# Fitting a nanobody to an acidic helix of arsenate reductase

The site on this Corynebacterium arsenate reductase (glutathione/glutaredoxin) poses a mixed chemical problem. An acidic helix lies beside small hydrophobic side chains and exposed backbone, so a binder must satisfy polar groups while covering nonpolar surface.

Target sequence: MSTIYHNPQCSTSRNALAIMRERGEEPEVIKYLDTPPSKETLAELIDAAGLTVHEAIRTREQQYKDLGLSKDTPDDELLEAMVTHPRLIQRPIVVTDKGVRIPRPMDLINEIL

Starting nanobody: EVQLLESGGGLVQAGDSLRLSCAASGRTSSIYIMGWFRQAPGKEREFVAAISSGRGRTYYADSVKGRFTISRDNAKNTVYLQMNSLKPEDTAIYYCAAADRLVLNRHGAAESYNYWGQGTQVTVSS

All structures and binding effects here are calculated and still await testing at the bench. Every mutation is in the nanobody, which is numbered sequentially rather than by an antibody scheme. Each variant is built on and compared with the current lead, the best design so far.

## 1. R55F

R55 in CDR2 lies against the target's G50, L51 and T52, and its backbone hydrogen-bonds to D47. With phenylalanine, the nanobody is predicted to bind far worse. No reliable pose emerges, perhaps because a rigid, nonpolar ring suits this loop less than a flexible, polar-tipped chain.

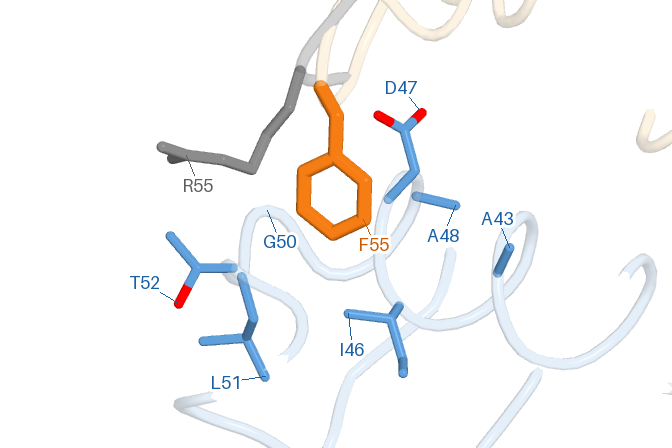
R55F, overlaid on the earlier pose near target D47, G50, L51 and T52, with the old side chain gray, the new one orange and target residues blue. Throughout, dashed lines are the polar contacts of just the one model drawn; the text goes by what most predictions agree on, which may be fewer bonds.

## 2. S52R

The small CDR2 residue S52 hydrogen-bonds to the target's D47. Arginine is expected to hurt badly, and the binding position becomes uncertain. Its charge complements aspartate, but it probably cannot fit where a hydroxyl did.

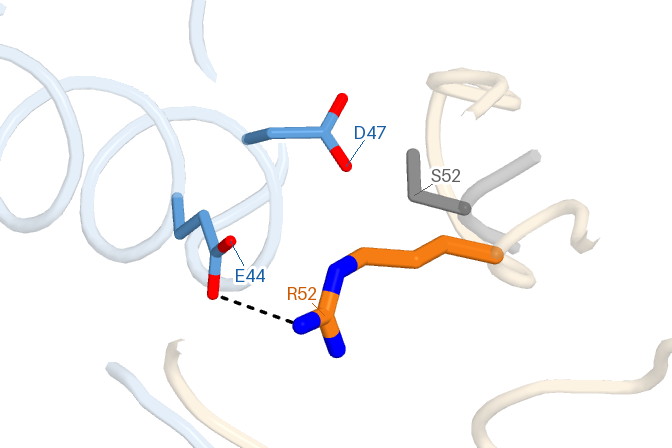
S52R near target E44 and D47.

## 3. Y32Q

Y32 in CDR1 hydrogen-bonds to the target backbone at K98 and G99 and rests against G99. The glutamine variant is a better predicted binder and becomes the current lead. Q32 keeps only the K98 bond, while the nanobody's R57 gains contact and a backbone hydrogen bond with target D47. Removing the ring may let CDR2 settle against the helix.

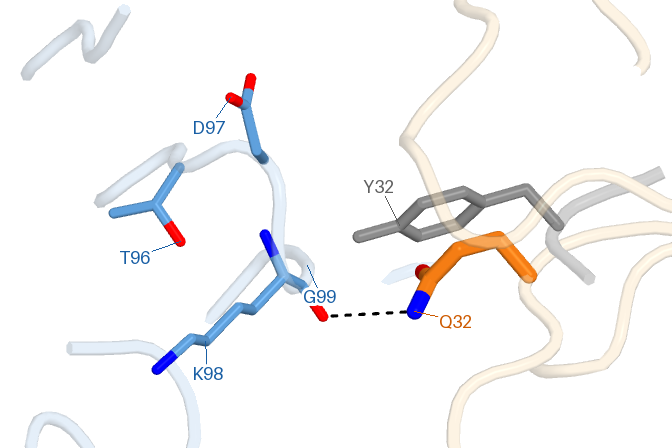
Y32Q beside target T96, D97, K98 and G99.

## 4. G54N

G54 in CDR2 only grazes the target's D47. Asparagine is predicted to destabilize the complex severely. Yet N54 touches target A48 and hydrogen-bonds to its backbone, and the nanobody's R55 gains a bond to the backbone of target L51. These contacts do not explain the loss; the loop may need glycine's conformational freedom.

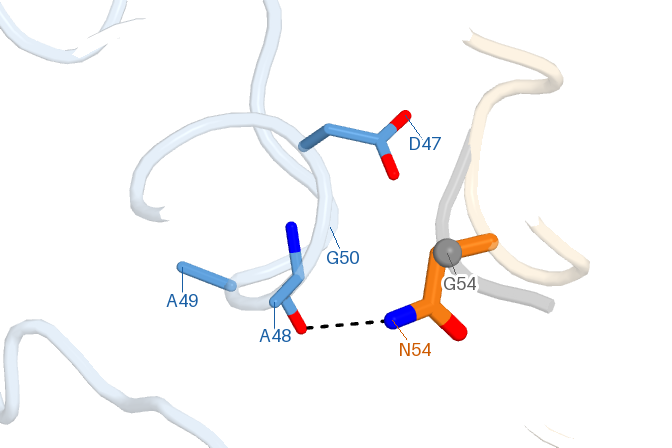
G54N near target D47, A48, A49 and G50.

## 5. H107R

In the current lead, H107 of CDR3 makes only marginal contact with the target's E44. Arginine gives a much poorer predicted binder, with no dependable pose. So slight a contact offers little explanation, though the longer side chain might disturb the shape of CDR3.

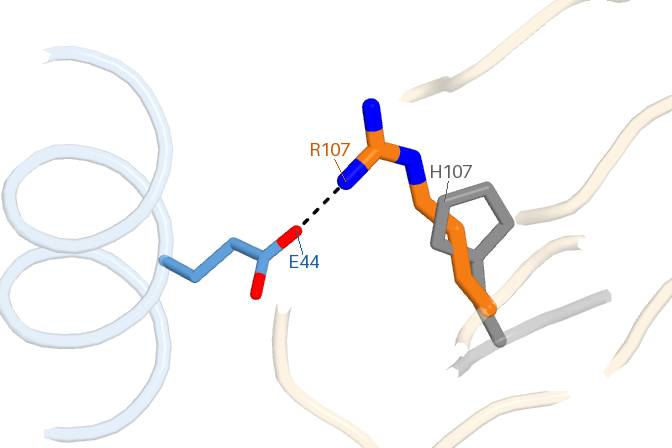
H107R near target E44.

## 6. R55S

This mutation shortens the CDR2 side chain that covers the target's G50, L51 and T52. The variant is predicted to bind far worse and cannot be placed with confidence. Serine is polar but probably too short to cover the loop.

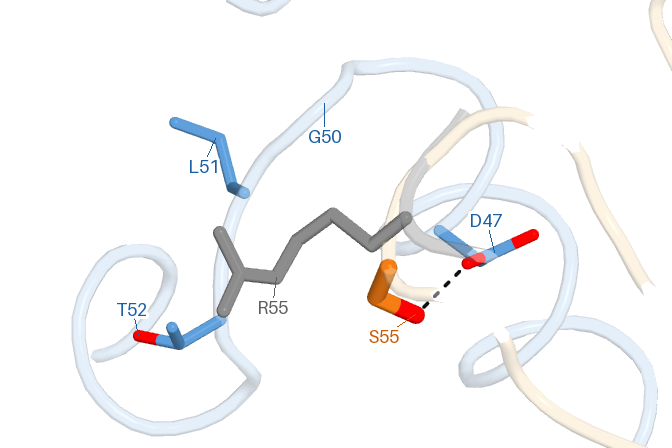
R55S near target D47, G50, L51 and T52.

## 7. N105Q

N105 in CDR3 hydrogen-bonds to the target's T41 through its side chain and to E44 through its backbone. Glutamine is expected to hurt. Both bonds survive and contact with T41 increases, so lost interactions are not the evident cause. The extra methylene may be awkward to accommodate beside the helix.

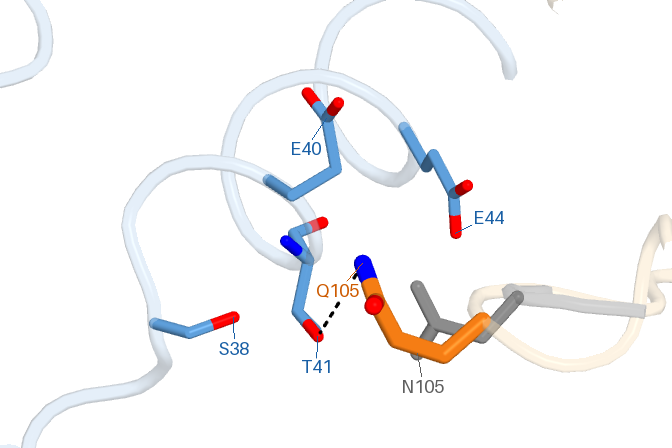
N105Q beside target S38, E40, T41 and E44.

## 8. R55Y

Tyrosine replaces the CDR2 arginine that spans the target's G50 to T52 and bonds to D47 through its backbone. The result is a poorer predicted binder. Y55 retains L51 and T52 and engages D47 further, including a bond between backbones, but loses G50. Its polar tip may explain why it fares less badly than phenylalanine.

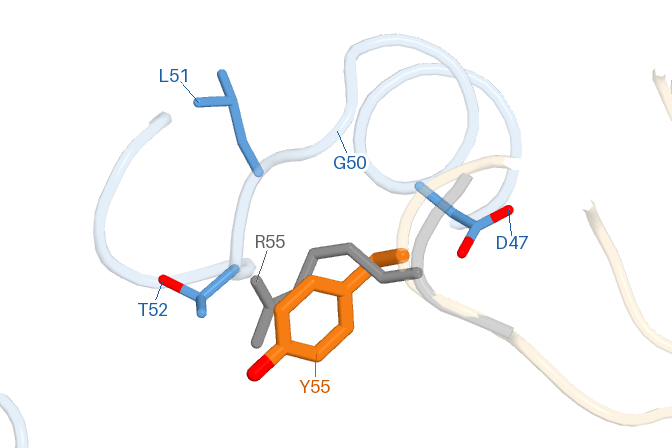
R55Y with target D47, G50, L51 and T52.

## 9. L104D

L104 in CDR3 nestles against the target's E44 and L45. Aspartate is predicted to destabilize the complex greatly, leaving no trustworthy pose. It likely both removes hydrophobic cover from L45 and brings a repelling charge next to E44.

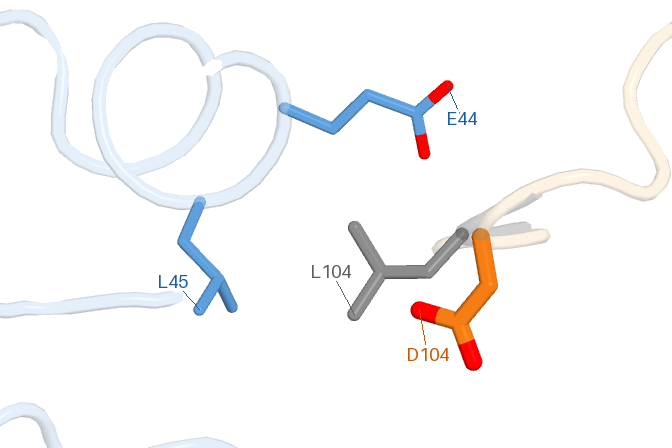
L104D, overlaid on the earlier pose near target E44 and L45.

## 10. R57K

In the current lead, R57 of CDR2 forms a salt bridge with the target's E40, touches D47 and bonds to it through the backbone. The lysine variant is predicted to bind far worse. The D47 contacts remain, but the salt bridge disappears. Positive charge alone seems insufficient without arginine's reach and broad guanidinium group.

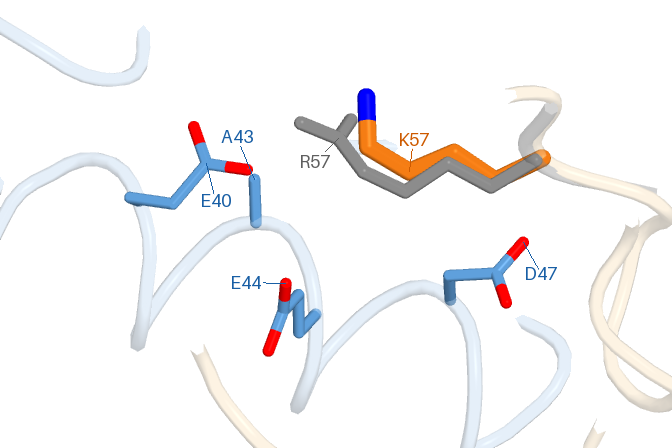
R57K near target E40, A43, E44 and D47.

## 11. Q32N

Q32 in CDR1 hydrogen-bonds to the target backbone at K98. Shortening it to asparagine is expected to hurt substantially. N32 holds no persistent target contact, which suggests that the same amide, one carbon shorter, cannot span the gap.

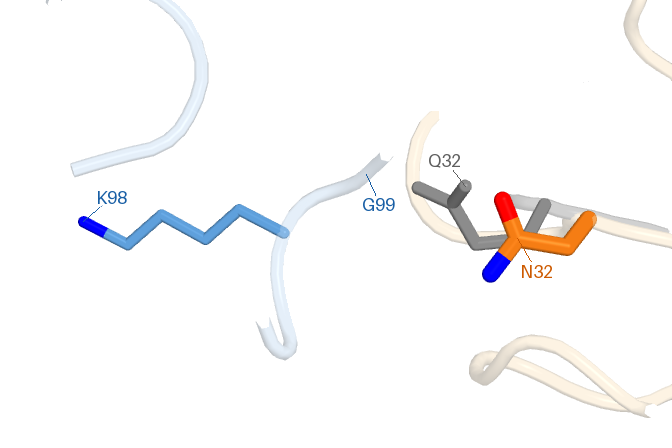
Q32N near target K98 and G99.

## 12. D100Y

D100 in CDR3 just brushes the target's D97. Tyrosine makes a poorer predicted binder and is equally peripheral. The neighboring R101 gains contact and a salt bridge with D97, but the nanobody's L102 loses target V100. That hydrophobic contact may be worth more than the new charge pair.

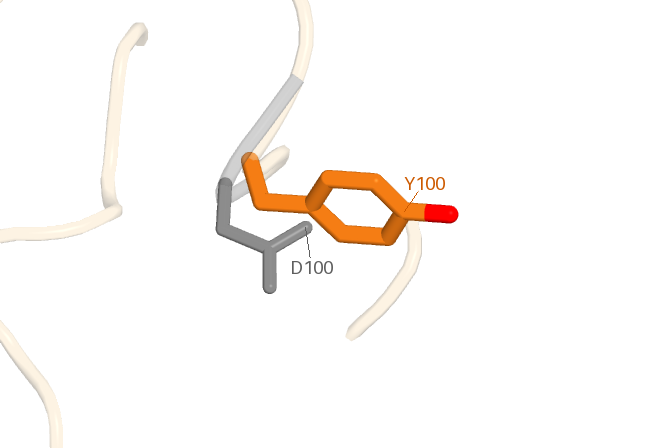
D100Y, with no target residue near enough to be drawn.

## 13. R57N

Asparagine replaces the CDR2 arginine that pairs with the target's E40 and lies along D47. This variant is predicted to bind far worse, and its placement is unresolved. A short, neutral amide cannot form the salt bridge, consistent with the loss seen for lysine.

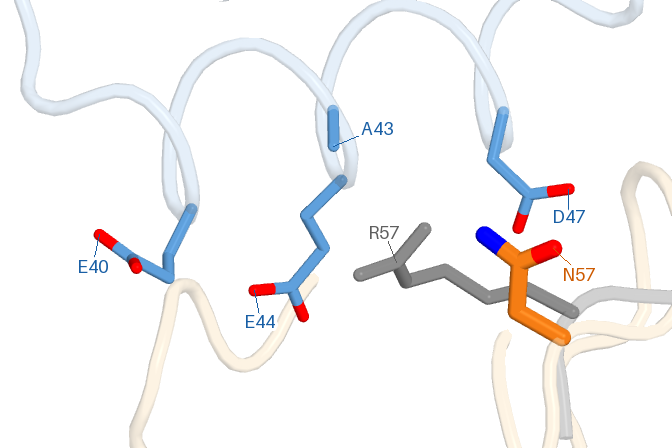
R57N near target E40, A43, E44 and D47.

## 14. L102V

L102 in CDR3 leans on the target's V100. Valine is predicted to stabilize the complex and is carried into the current lead. V102 touches both G99 and V100 and forms a backbone-to-backbone hydrogen bond with D97, while the nanobody's R55 gains a similar bond with target D47. The benefit may come from better seating of the loops.

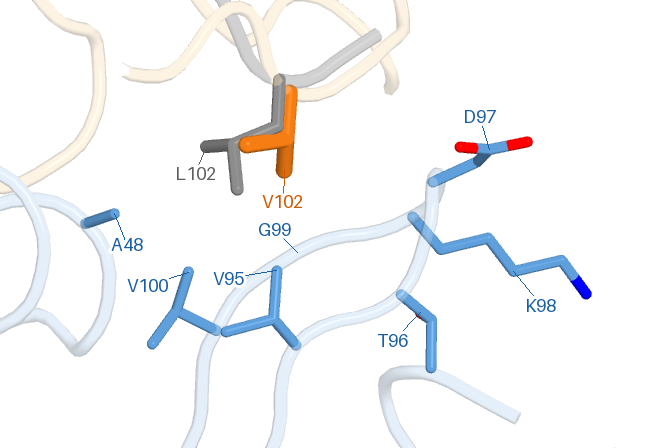
L102V among target A48, V95, D97, G99 and V100.

## 15. D100Y and L104R

Both mutations lie in CDR3, where D100 skims the target's D97 and L104 contacts E44 and L45. Together they are expected to hurt greatly, and no convincing pose results. Arginine may cover L45 poorly, but D100Y was already unfavorable alone in an earlier lead, so the blame cannot be apportioned.

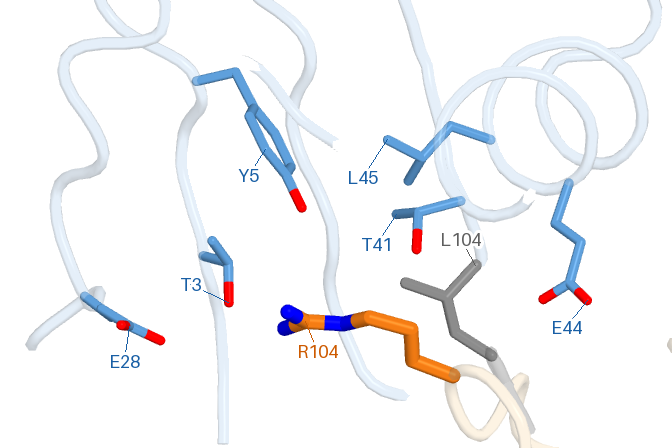
L104R, overlaid on the earlier pose near target T41, E44 and L45.

## 16. V102F and N105G

In CDR3, V102 touches the target's G99 and V100 and bonds to the D97 backbone, while N105 hydrogen-bonds to T41 and, through its backbone, E44. The double variant is predicted to bind better and becomes the current lead.

F102 keeps valine's contacts and extends to target A48 and V95. G105 gives up the T41 bond but retains the one to E44. Elsewhere, the nanobody's R101 forms a salt bridge with target D97 and L104 reaches T41, while R57 and Y59 lose contact with E44. The ring may fill the hydrophobic patch more fully, and glycine may ease the loop's fit, but neither mutation is tested alone.

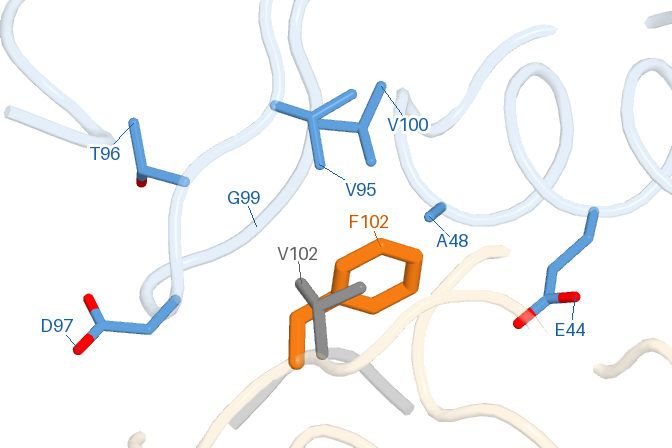
V102F among target A48, V95, D97, G99 and V100.

## 17. R55G and F102L

R55 in CDR2 covers the target's G50 to T52 and bonds to D47. F102 in CDR3 spans A48, V95, G99 and V100 and bonds to D97. Changing both yields a much poorer predicted binder without a well-defined pose. Each mutation plausibly uncovers target surface, although their separate effects are unknown.

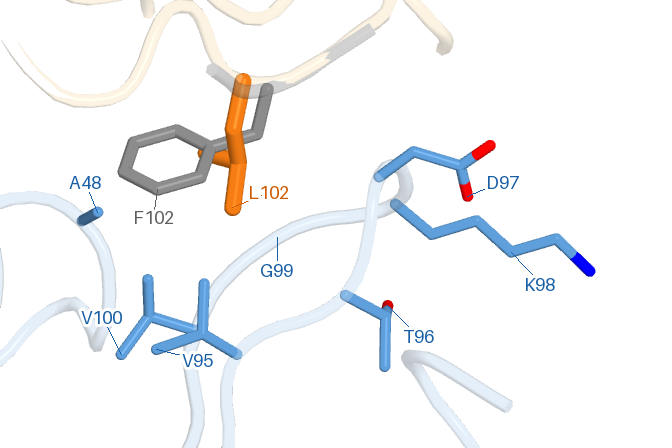
F102L, overlaid on the earlier pose near target A48, V95, G99 and V100.

## What the predictions favor

The best design is variant 16, which differs from the start by Y32Q, L102F and N105G. It is predicted to bind far better than the starting nanobody, with a confidently modelled interface.

Final nanobody: EVQLLESGGGLVQAGDSLRLSCAASGRTSSIQIMGWFRQAPGKEREFVAAISSGRGRTYYADSVKGRFTISRDNAKNTVYLQMNSLKPEDTAIYYCAAADRFVLGRHGAAESYNYWGQGTQVTVSS

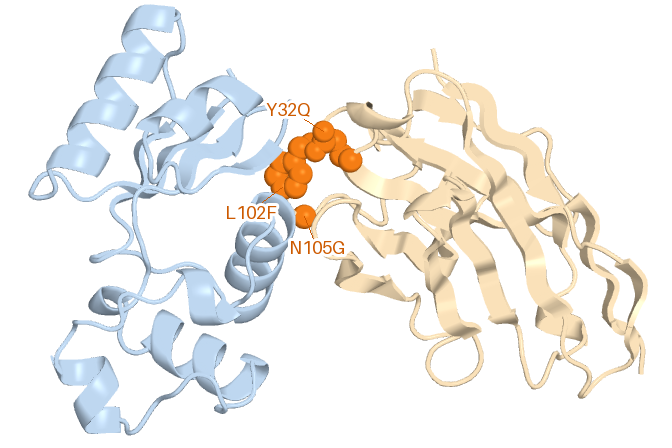
The final complex, with the target pale blue, the nanobody pale orange and side chains that differ from the start as orange spheres.

Along the target's acidic helix, the predictions favor precisely placed polar groups. Target D47 takes hydrogen bonds from the nanobody's small S52 and the backbone of residues 55 to 57. Arginine is preferred at 55, to cover the target's G50 to T52 loop, and at 57, to reach E40. Glycine suits 54, and glutamine at 32 has the length to reach the target's K98 backbone.

CDR3 supplies the hydrophobic core. Leucine at 104 covers target L45, while phenylalanine at 102, favored in combination with glycine at 105, spans target A48, V95 and V100. Backbone bonds to target D97 and E44, and R101's salt bridge with D97, surround these contacts.

The models argue against extra bulk at nanobody positions 52, 54, 100 and 105, a shorter side chain at 32, an acid at 104 and replacing R55 or R57. Arginine at 52 or 107 also fares badly despite the nearby acids: this target appears to reward positive charge only where the geometry suits it.